# Editing a nanobody against a VRR-NUC domain protein

The target, a VRR-NUC domain-containing protein from Negativicoccus succinicivorans: MIDERDVERYLIKECEKRGWLCWKFVSPGRRGVPDRIVIRPGAVAFVEVKRKGGRVSPLQLRRIDELTRRGVAARVVKTKGDIDEMIREWESRDEV

The starting binder, a nanobody: EVQLVESGGGLVQAGGSLRLSCVASGIISSANQMAWYRQPPGNERDWVATILFEDTAYADSVKGRFTVSRDNAKNTLYLQMNSLEPEDTATYYCWDSSRFIWGQGTLVTVSS

Structure prediction before any mutation:
């Protein structure tokens, strides 16, 4: 079973390979915000890390909508594959 | 670039049902958060339903009547709308939050 820490560790390593910052994000007094902020040249994205089989709560879904409606990237990842797909999408967009 | 095209709207009597489709021109996966919004005439665009992985959320006004689902093999998001009410009259939009794109919308009119 891949737990949340394994997924988070993979995200951190993949960011480090690329020279991207991957910082823990907290907003005191506001629940459901994504766990991580990923900063790469010209872009910022929020990332919520879950274990495989973990649920994304309605509040977390709303937080992601709030961010993306304002043009800020926000994603949920549960597996290494989810992270690979997400990064592929980001790098494809950056090449424009 | 990915485009979203909604379909399935139309005129329906109160109590009726419609199924909306949103077809993406590119690949969507369960990791792409997708949503339905609606814009009633003369009003702002309101959130209706969201799907991400196996998880869904609904606006209180549509809970129990609307069901969001998707078929990733067909790159299609669905909204099943049952027990329609005149207040459901709106243009319905598909939103891909991973790519920041809207569809063009499909009009649903519910008559008394």
């Amino acid at each position: 079973m891949i737990d949340e820490r394994d997924v988070e560790r993979y995200l951190i390593k993949e960011c480090e390979k690329r020279g991207w910052l991957c910082w823990k994000f907290v907003s005191p007094g506001r629940r459901g915000v994504p766990d991580r902020i990923v900063i790469r040249p010209g872009a910022v994205a929020f990332v919520e890390v879950k274990r495989k089989g973990g649920r994304v709560s309605p509040l977390q879904l709303r937080r992601i909508d709030e961010l993306t409606r304002r043009g800020v990237a926000a994603r949920v990842v549960k597996t290494k594959g989810d992270i690979d797909e997400m990064i592929r999408e980001w790098e494809s967009r950056d090449e424009v | 670039e990915v485009q979203l095209v909604e379909s399935g709207g139309g005129l329906v009597q109160a109590g009726g049902s419609l199924r909306l489709s949103c077809v993406a021109s590119g690949i969507i996966s369960s990791a792409n958060q997708m949503a339905w919004y609606r814009q009633p005439p003369g009003n702002e665009r309101d959130w209706v339903a969201t799907i991400l992985f196996e998880d869904t959320a609904y606006a209180d006004s549509v809970k129990g009547r609307f069901t969001v689902s998707r078929d990733n093999a067909k790159n299609t998001l669905y909204l099943q709308m049952n027990s329609l009410e005149p207040e459901d009259t709106a243009t319905y939009y598909c939103w891909d939050s991973s790519r920041f794109i809207w569809g063009q919308g499909t009009l649903v009119t519910v008559s008394s």

The target site spans a helical stretch from Pro58 to Arg69, a strand carrying Arg75 and Val76, neighbouring loops, and an acidic helix bearing Asp82, Glu85 and Glu89. Numbering runs sequentially along each chain, not by an antibody scheme.

All structures and outcomes here are computed rather than measured, and real binding may differ. Each design edits the current lead, initially the starting binder, and is compared with it.

## Phe53 to Thr

Is this CDR2 edit predicted to strengthen or weaken binding? Neither; predicted binding stays about the same, and the edit is not kept. Phe53 lies against the target's Val76, Lys78 and Asp82, whereas the smaller Thr only grazes Lys78. The ring's contacts appear dispensable here.

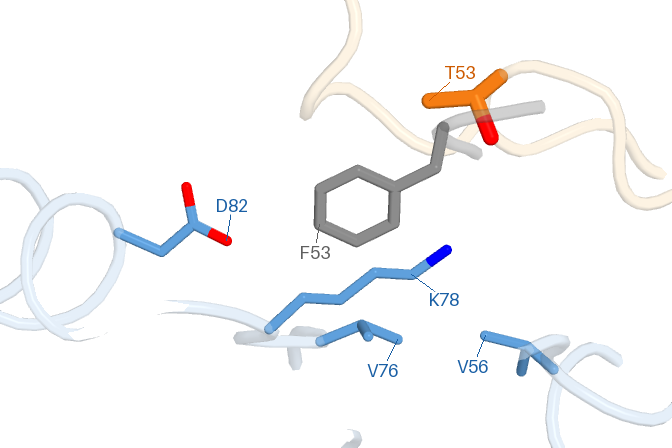
Phe53 to Thr near the target's Val76, Lys78 and Asp82, with the old side chain gray, the new one orange and target residues blue. In every panel, a dashed line is a polar contact in that particular model; the text counts only contacts that most of the models share.

## Trp95 to His

Is predicted binding worse or better with His at this CDR3 position? Neither; it is about level, so Trp stays. Trp95 rests on the target's Thr68 and Arg69, which His scarcely reaches. New hydrogen bonds to those residues from the binder's Ser97 and Arg45 backbone may compensate.

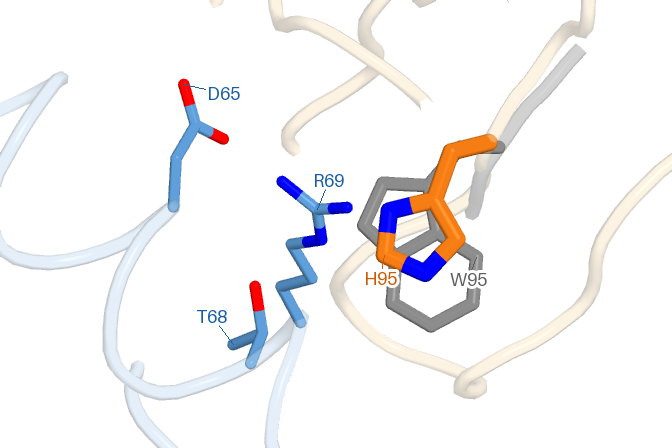
Trp95 to His beside the target's Asp65, Thr68 and Arg69.

## Phe53 to Leu, Asp55 to Trp and Phe100 to Tyr

Should these edits go into affinity maturation? No; they are predicted to undermine binding severely. The variant cannot be placed reliably, so its contacts explain nothing. Trp does remove the charge with which the binder's Asp55 pairs with the target's Arg55 and Lys78, but any of the edits could contribute.

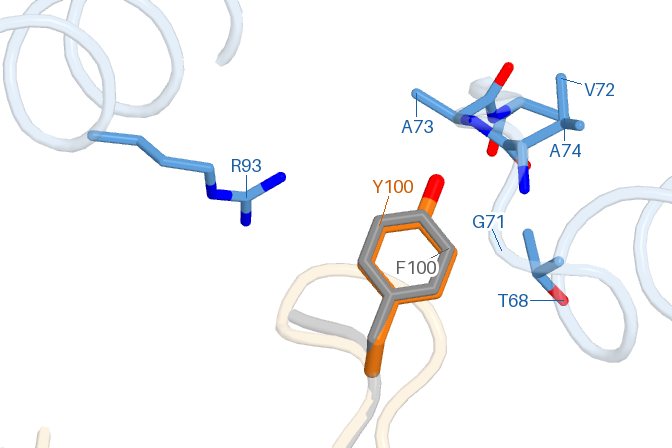
Phe100 to Tyr, laid onto the earlier design's pose, near the target's Thr68, Gly71 to Ala74 and Arg93.

## Ala31 to Arg, Ser98 to Tyr and Phe100 to Val

Do these edits make the binder stick better? No, predicted binding stays roughly where it was, and none is kept. In CDR1, Arg31 turns a marginal contact into a salt bridge with the target's Glu85, and in CDR3, Tyr98 adds a hydrogen bond to its Glu89. Val100, however, gives up most of Phe's contact with the target's Thr68 and Gly71 to Ala73. Gains and losses may cancel.

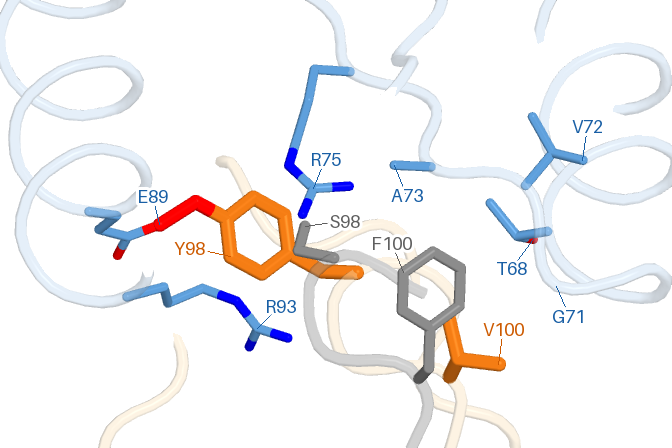
Ser98 to Tyr and Phe100 to Val near the target's Thr68, Gly71 to Ala73, Arg75 and Glu89.

## Phe100 to Arg

Does this CDR3 edit reduce the binder's hold? No, the predicted hold becomes firmer, and this design becomes the current lead. Arg covers the same target patch as Phe, Thr68 and Gly71 to Ala73, despite the like charge of the target's Arg93 nearby. The binder's Ser97 also gains hydrogen bonds to the target's Asp65 and Thr68. The long, flexible side chain may preserve packing while letting CDR3 settle better.

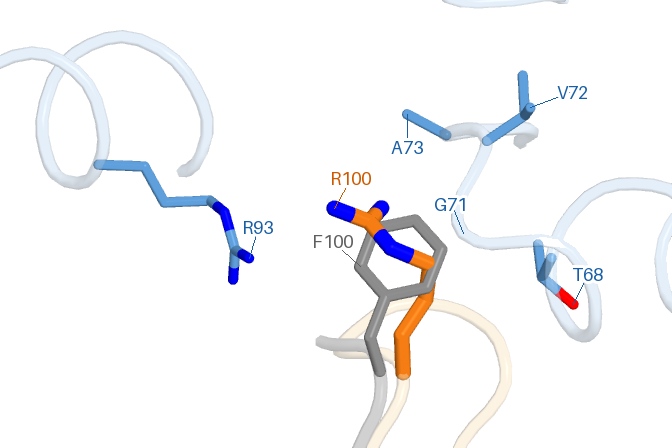
Phe100 to Arg against the target's Thr68, Gly71 to Ala73 and Arg93.

## Ser29 to Asn, Trp95 to Thr and Arg100 to Tyr

Does this variant bind more tightly than the current lead? No; predicted binding is far weaker. Asn29 loses Ser's hydrogen bond to the target's Glu85, and Thr95 is apparently too short to reach the target's helix. Tyr100 holds the target's Gly71 to Ala73 loop but leaves Thr68. Uncovering Thr68 and Arg69 is a plausible cost, though no edit is isolated.

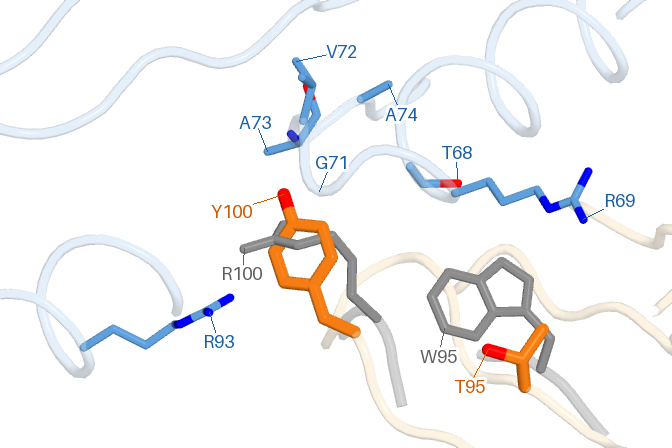
Arg100 to Tyr and Trp95 to Thr near the target's Thr68, Arg69 and Gly71 to Ala74.

## Asn32 to Ser and Asp55 to Ser

Is this pair predicted to strengthen or weaken binding? To weaken it, so the lead stands. Ser32 loses Asn's faint contact with the target's Arg75 and Glu89. In CDR2, Ser55 keeps the hydrogen bond to the target's Val56 backbone but, being neutral, forfeits the salt bridges to its Arg55 and Lys78. That seems the likelier cost.

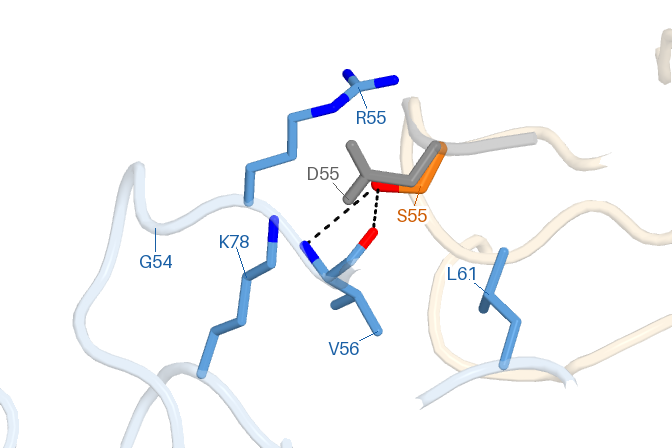
Asp55 to Ser near the target's Arg55, Val56 and Lys78.

## Leu52 to Thr and Ser97 to Asp

Is predicted binding worse or better with these edits? Much worse, and both are dropped. Leu52 fills a hydrophobic patch formed by the target's Val56, Leu61 and Val76, of which Thr reaches only Leu61. Asp97 loses Ser's hydrogen bonds and brings negative charge towards the target's Asp65, which may repel it. The binder's Gln33 also loses its hold on that helix.

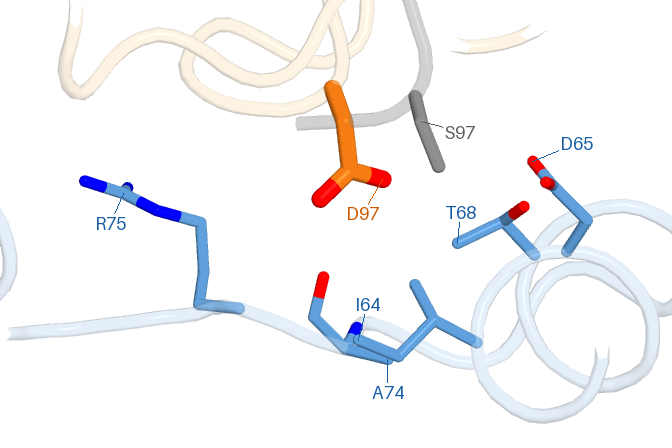
Ser97 to Asp near the target's Asp65, Thr68, Ala74 and Arg75.

## Ser29 to Arg and Asn32 to Tyr

Should these CDR1 edits go into affinity maturation? Yes; they are predicted to boost binding, and the design becomes the current lead. Arg29 replaces a hydrogen bond to the target's Glu85 with a salt bridge and packing. Tyr32 lies against the target's Arg75 and Glu89, which Asn only brushed, and hydrogen-bonds to Glu89. Both longer side chains seem suited to the acidic helix, and the credit cannot be divided.

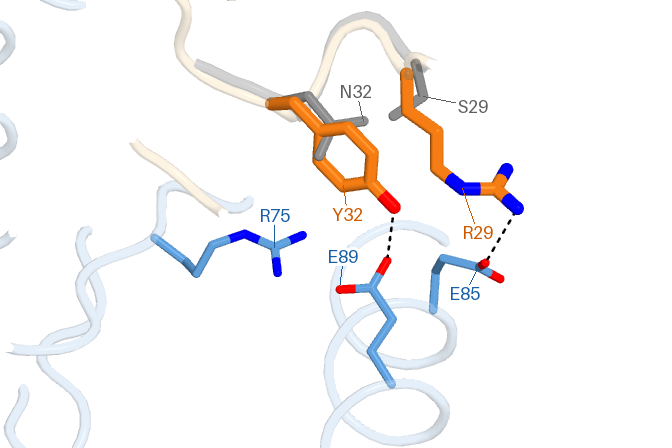
Asn32 to Tyr and Ser29 to Arg facing the target's Arg75, Glu85 and Glu89.

## Leu52 to Ile, Trp95 to Pro and Arg100 to Gly

Do these edits improve the binder's grip? No, they make predicted binding far worse, and the lead is unchanged. Ile52 stays in the hydrophobic patch, trading the target's Val56 for Ile64. Pro95 and Gly100 lose lasting contact with the target, abandoning the surface from Thr68 to Ala73. Both also alter backbone flexibility, which may reshape CDR3.

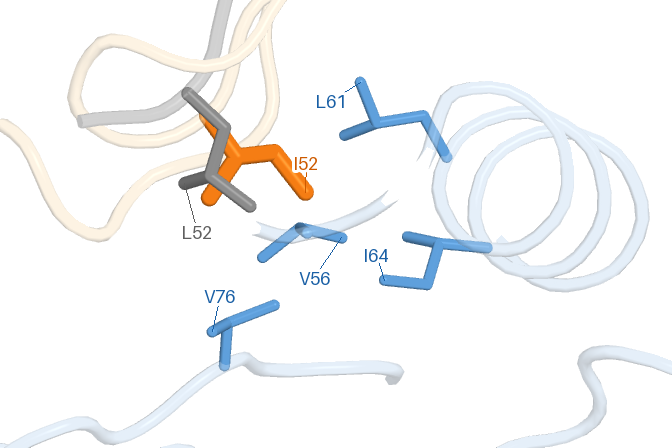
Leu52 to Ile among the target's Val56, Leu61, Ile64 and Val76.

## Tyr32 to Phe, Phe53 to Tyr and Ser97 to Tyr

Do these edits reduce the binder's hold? Yes, the predicted hold is greatly reduced, and none is kept. No dependable arrangement emerges, so the cause is uncertain. Phe32 lacks the hydroxyl for bonding to the target's Glu89, Tyr53 adds one near its Val76 and Asp82, and Tyr97 puts a large ring where Ser fits against its Asp65 and Thr68.

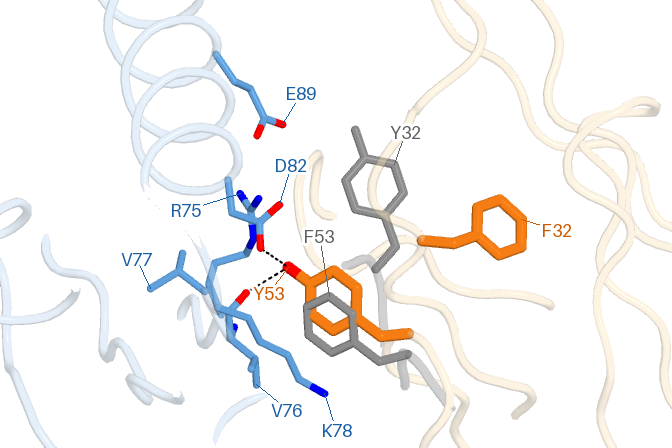
Phe53 to Tyr and Tyr32 to Phe near the target's Arg75, Val76, Lys78, Asp82 and Glu89.

## Trp95 to Gln

Does the Gln95 variant bind more tightly than the current lead? No; predicted binding is far weaker, so Trp stays. Gln leaves the target's Thr68 and Arg69 and only skims Asp65, while the binder's Ser97 and Arg100 also lose contacts with Thr68. Since His was tolerated in the starting design, a flat aromatic ring here may help seat CDR3.

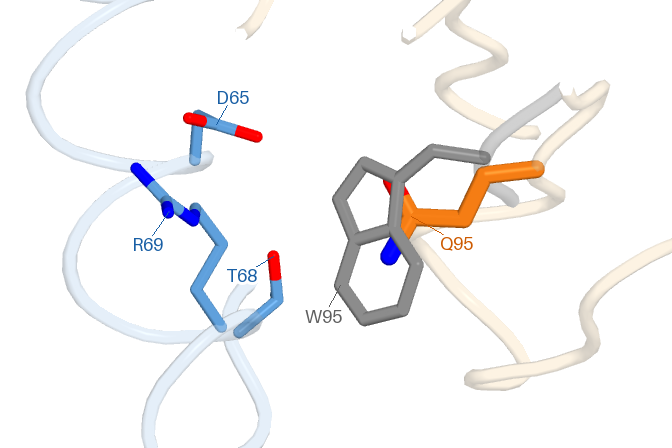
Trp95 to Gln beside the target's Asp65, Thr68 and Arg69.

## Arg29 to Ile, Phe53 to Trp and Asp55 to Ser

Is this combination predicted to strengthen or weaken binding? To weaken it, and it is set aside. Ile29 loses the salt bridge to the target's Glu85, and Ser55 those to its Arg55 and Lys78. Trp53 swaps contact with the target's Asp82 for Val56, but the larger ring apparently cannot offset the missing charges.

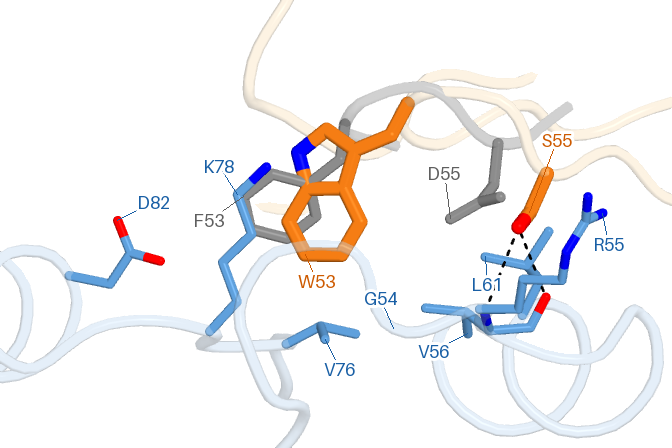
Asp55 to Ser and Phe53 to Trp near the target's Arg55, Val56, Val76, Lys78 and Asp82.

## Arg29 to Gln, Ala31 to Ser and Ser97 to Tyr

Is predicted binding worse or better with these edits? Far worse, so the lead stands. Neutral Gln29 hardly meets the target's Glu85, and Ser31 is as peripheral as Ala. Tyr97 still hydrogen-bonds to the target's Asp65, but the binder's Gln33 loses its contacts with Ile64, Asp65 and the Leu61 backbone there. The ring may be crowding out its neighbour.

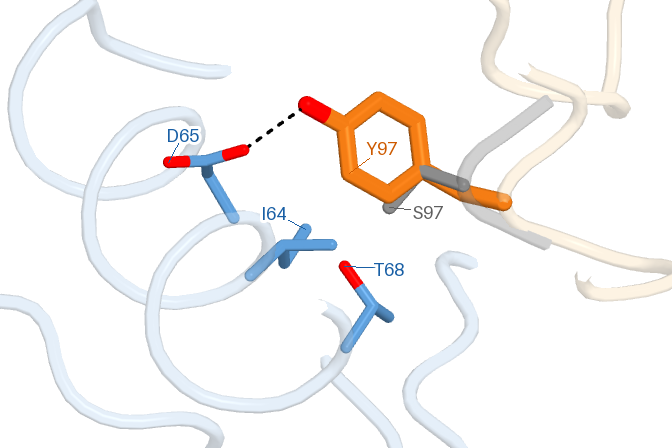
Ser97 to Tyr against the target's Ile64, Asp65 and Thr68.

## Arg29 to Tyr and Tyr32 to Ile

Should this CDR1 pair go into affinity maturation? No; it is predicted to undermine binding. Tyr29 hydrogen-bonds to the target's Arg75 and Glu89 but cannot form a salt bridge with Glu85. Ile32 has no polar group for Glu89 and makes little contact. A new salt bridge from the binder's Arg99 to Glu89 seems not to compensate.

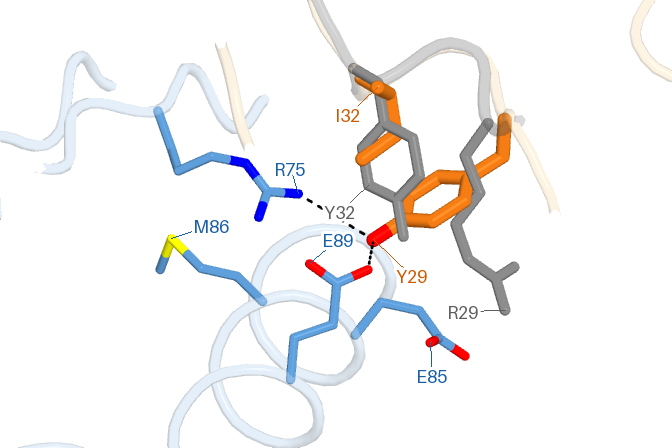
Arg29 to Tyr and Tyr32 to Ile facing the target's Arg75, Glu85 and Glu89.

## Arg29 to Lys, Tyr32 to Val and Asp55 to Ser

Do these edits make the binder stick better? No, predicted binding becomes much worse, and all are discarded. Lys29 keeps the positive charge yet only grazes the target's Glu85, suggesting that Arg's reach and shape matter too. Val32 falls away from the target's Arg75 and Glu89, and Ser55 again gives up its salt bridges.

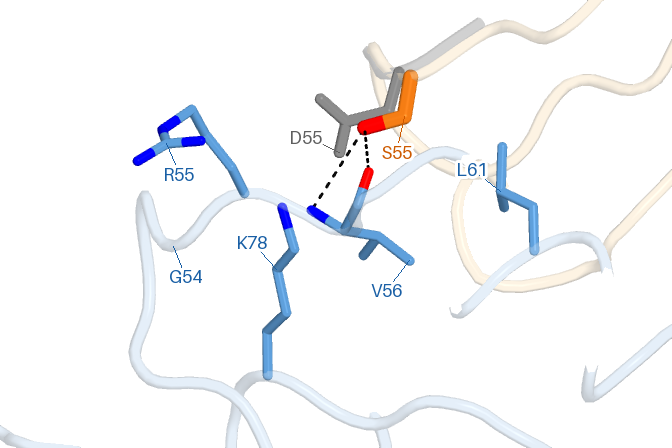
Asp55 to Ser beside the target's Arg55, Val56 and Lys78.

## Tyr32 to His, Ala57 to Asp and Ser98 to Ala

Do these edits reduce the binder's hold? No, the predicted hold becomes firmer, and this design becomes the current lead. His32 leaves the target's Arg75 but keeps the hydrogen bond to Glu89. Asp57 and Ala98 meet the target's Pro58 and Arg75 respectively, much as before. The gain may lie elsewhere: the binder's Arg29 adds a salt bridge to the target's Glu89, and its framework Tyr37 a hydrogen bond to Arg69. No single edit can be credited.

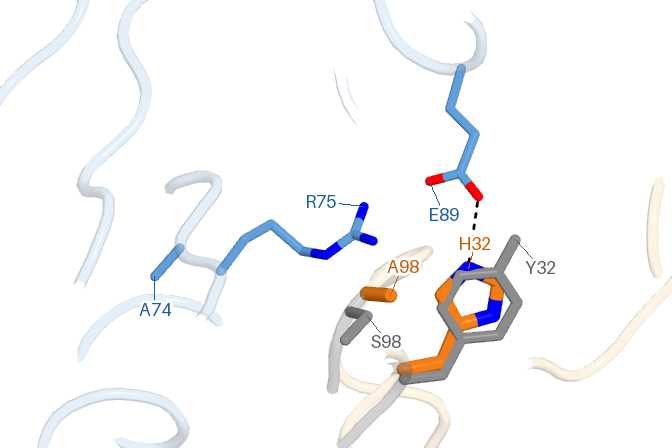
Tyr32 to His and Ser98 to Ala near the target's Ala74, Arg75 and Glu89.

## Asp57 to Tyr and Ser97 to His

Does this variant bind more tightly than the current lead? No; predicted binding is far weaker, and neither edit is kept. Tyr57 moves from the target's Pro58 to Arg55, Val56 and Leu61, while His97 loses Ser's hydrogen bonds to its Asp65 and Thr68. The binder shifts, perhaps to accommodate the larger rings, and its Arg29 loses the salt bridges to the acidic helix.

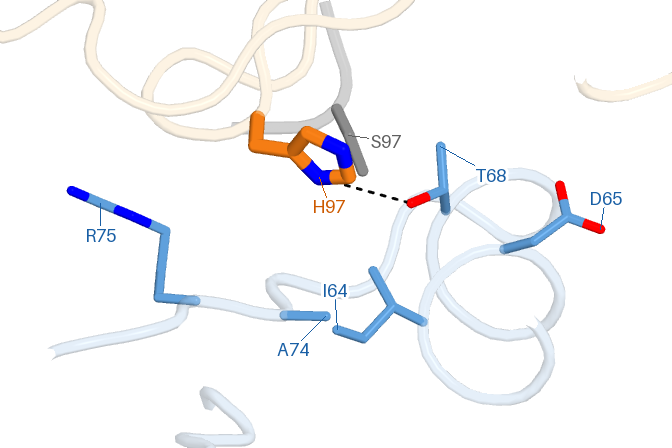
Ser97 to His near the target's Ile64, Asp65 and Thr68.

## What this target wants from a binder

The best design overall carries Ser29 to Arg, Asn32 to His, Ala57 to Asp, Ser98 to Ala and Phe100 to Arg. It is predicted to bind far better than the starting binder, with a confidently modelled interface.

Its sequence: EVQLVESGGGLVQAGGSLRLSCVASGIIRSAHQMAWYRQPPGNERDWVATILFEDTDYADSVKGRFTVSRDNAKNTLYLQMNSLEPEDTATYYCWDSARRIWGQGTLVTVSS

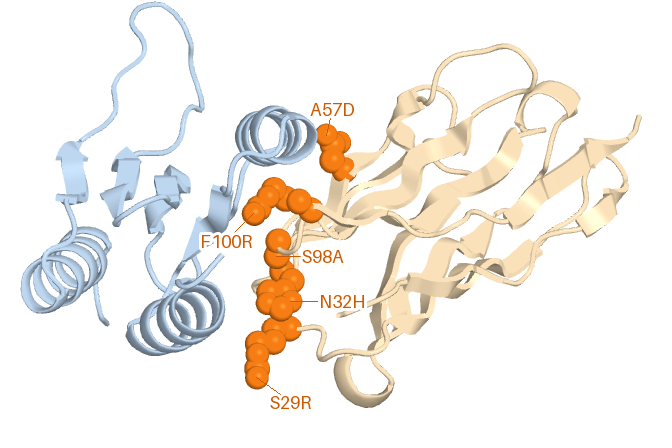
The final complex, with the target pale blue, the binder pale orange and side chains that differ from the start as orange spheres.

In CDR1, the predictions favor Arg29 and a hydrogen-bonding ring, His or Tyr, at position 32, facing the target's Glu85 and Glu89. The binder's Gln33, never edited, holds the target's helix from Leu61 to Asp65. In CDR2, they favor hydrophobic Leu52 against the target's Val56, Leu61 and Val76, and acidic Asp55 beside its Arg55. Position 53 appears more forgiving.

In CDR3, they favor an aromatic ring at 95 over the target's Thr68 and Arg69, a small hydrogen-bonding Ser at 97 for its Asp65 and Thr68, and Arg100 along its Gly71 to Ala73 loop.

The predictions argue against non-aromatic residues at 95, bulk or negative charge at 97, and removing the charges at 29 and 55. Only the first has support from a single-edit design; the rest are inferred from combinations.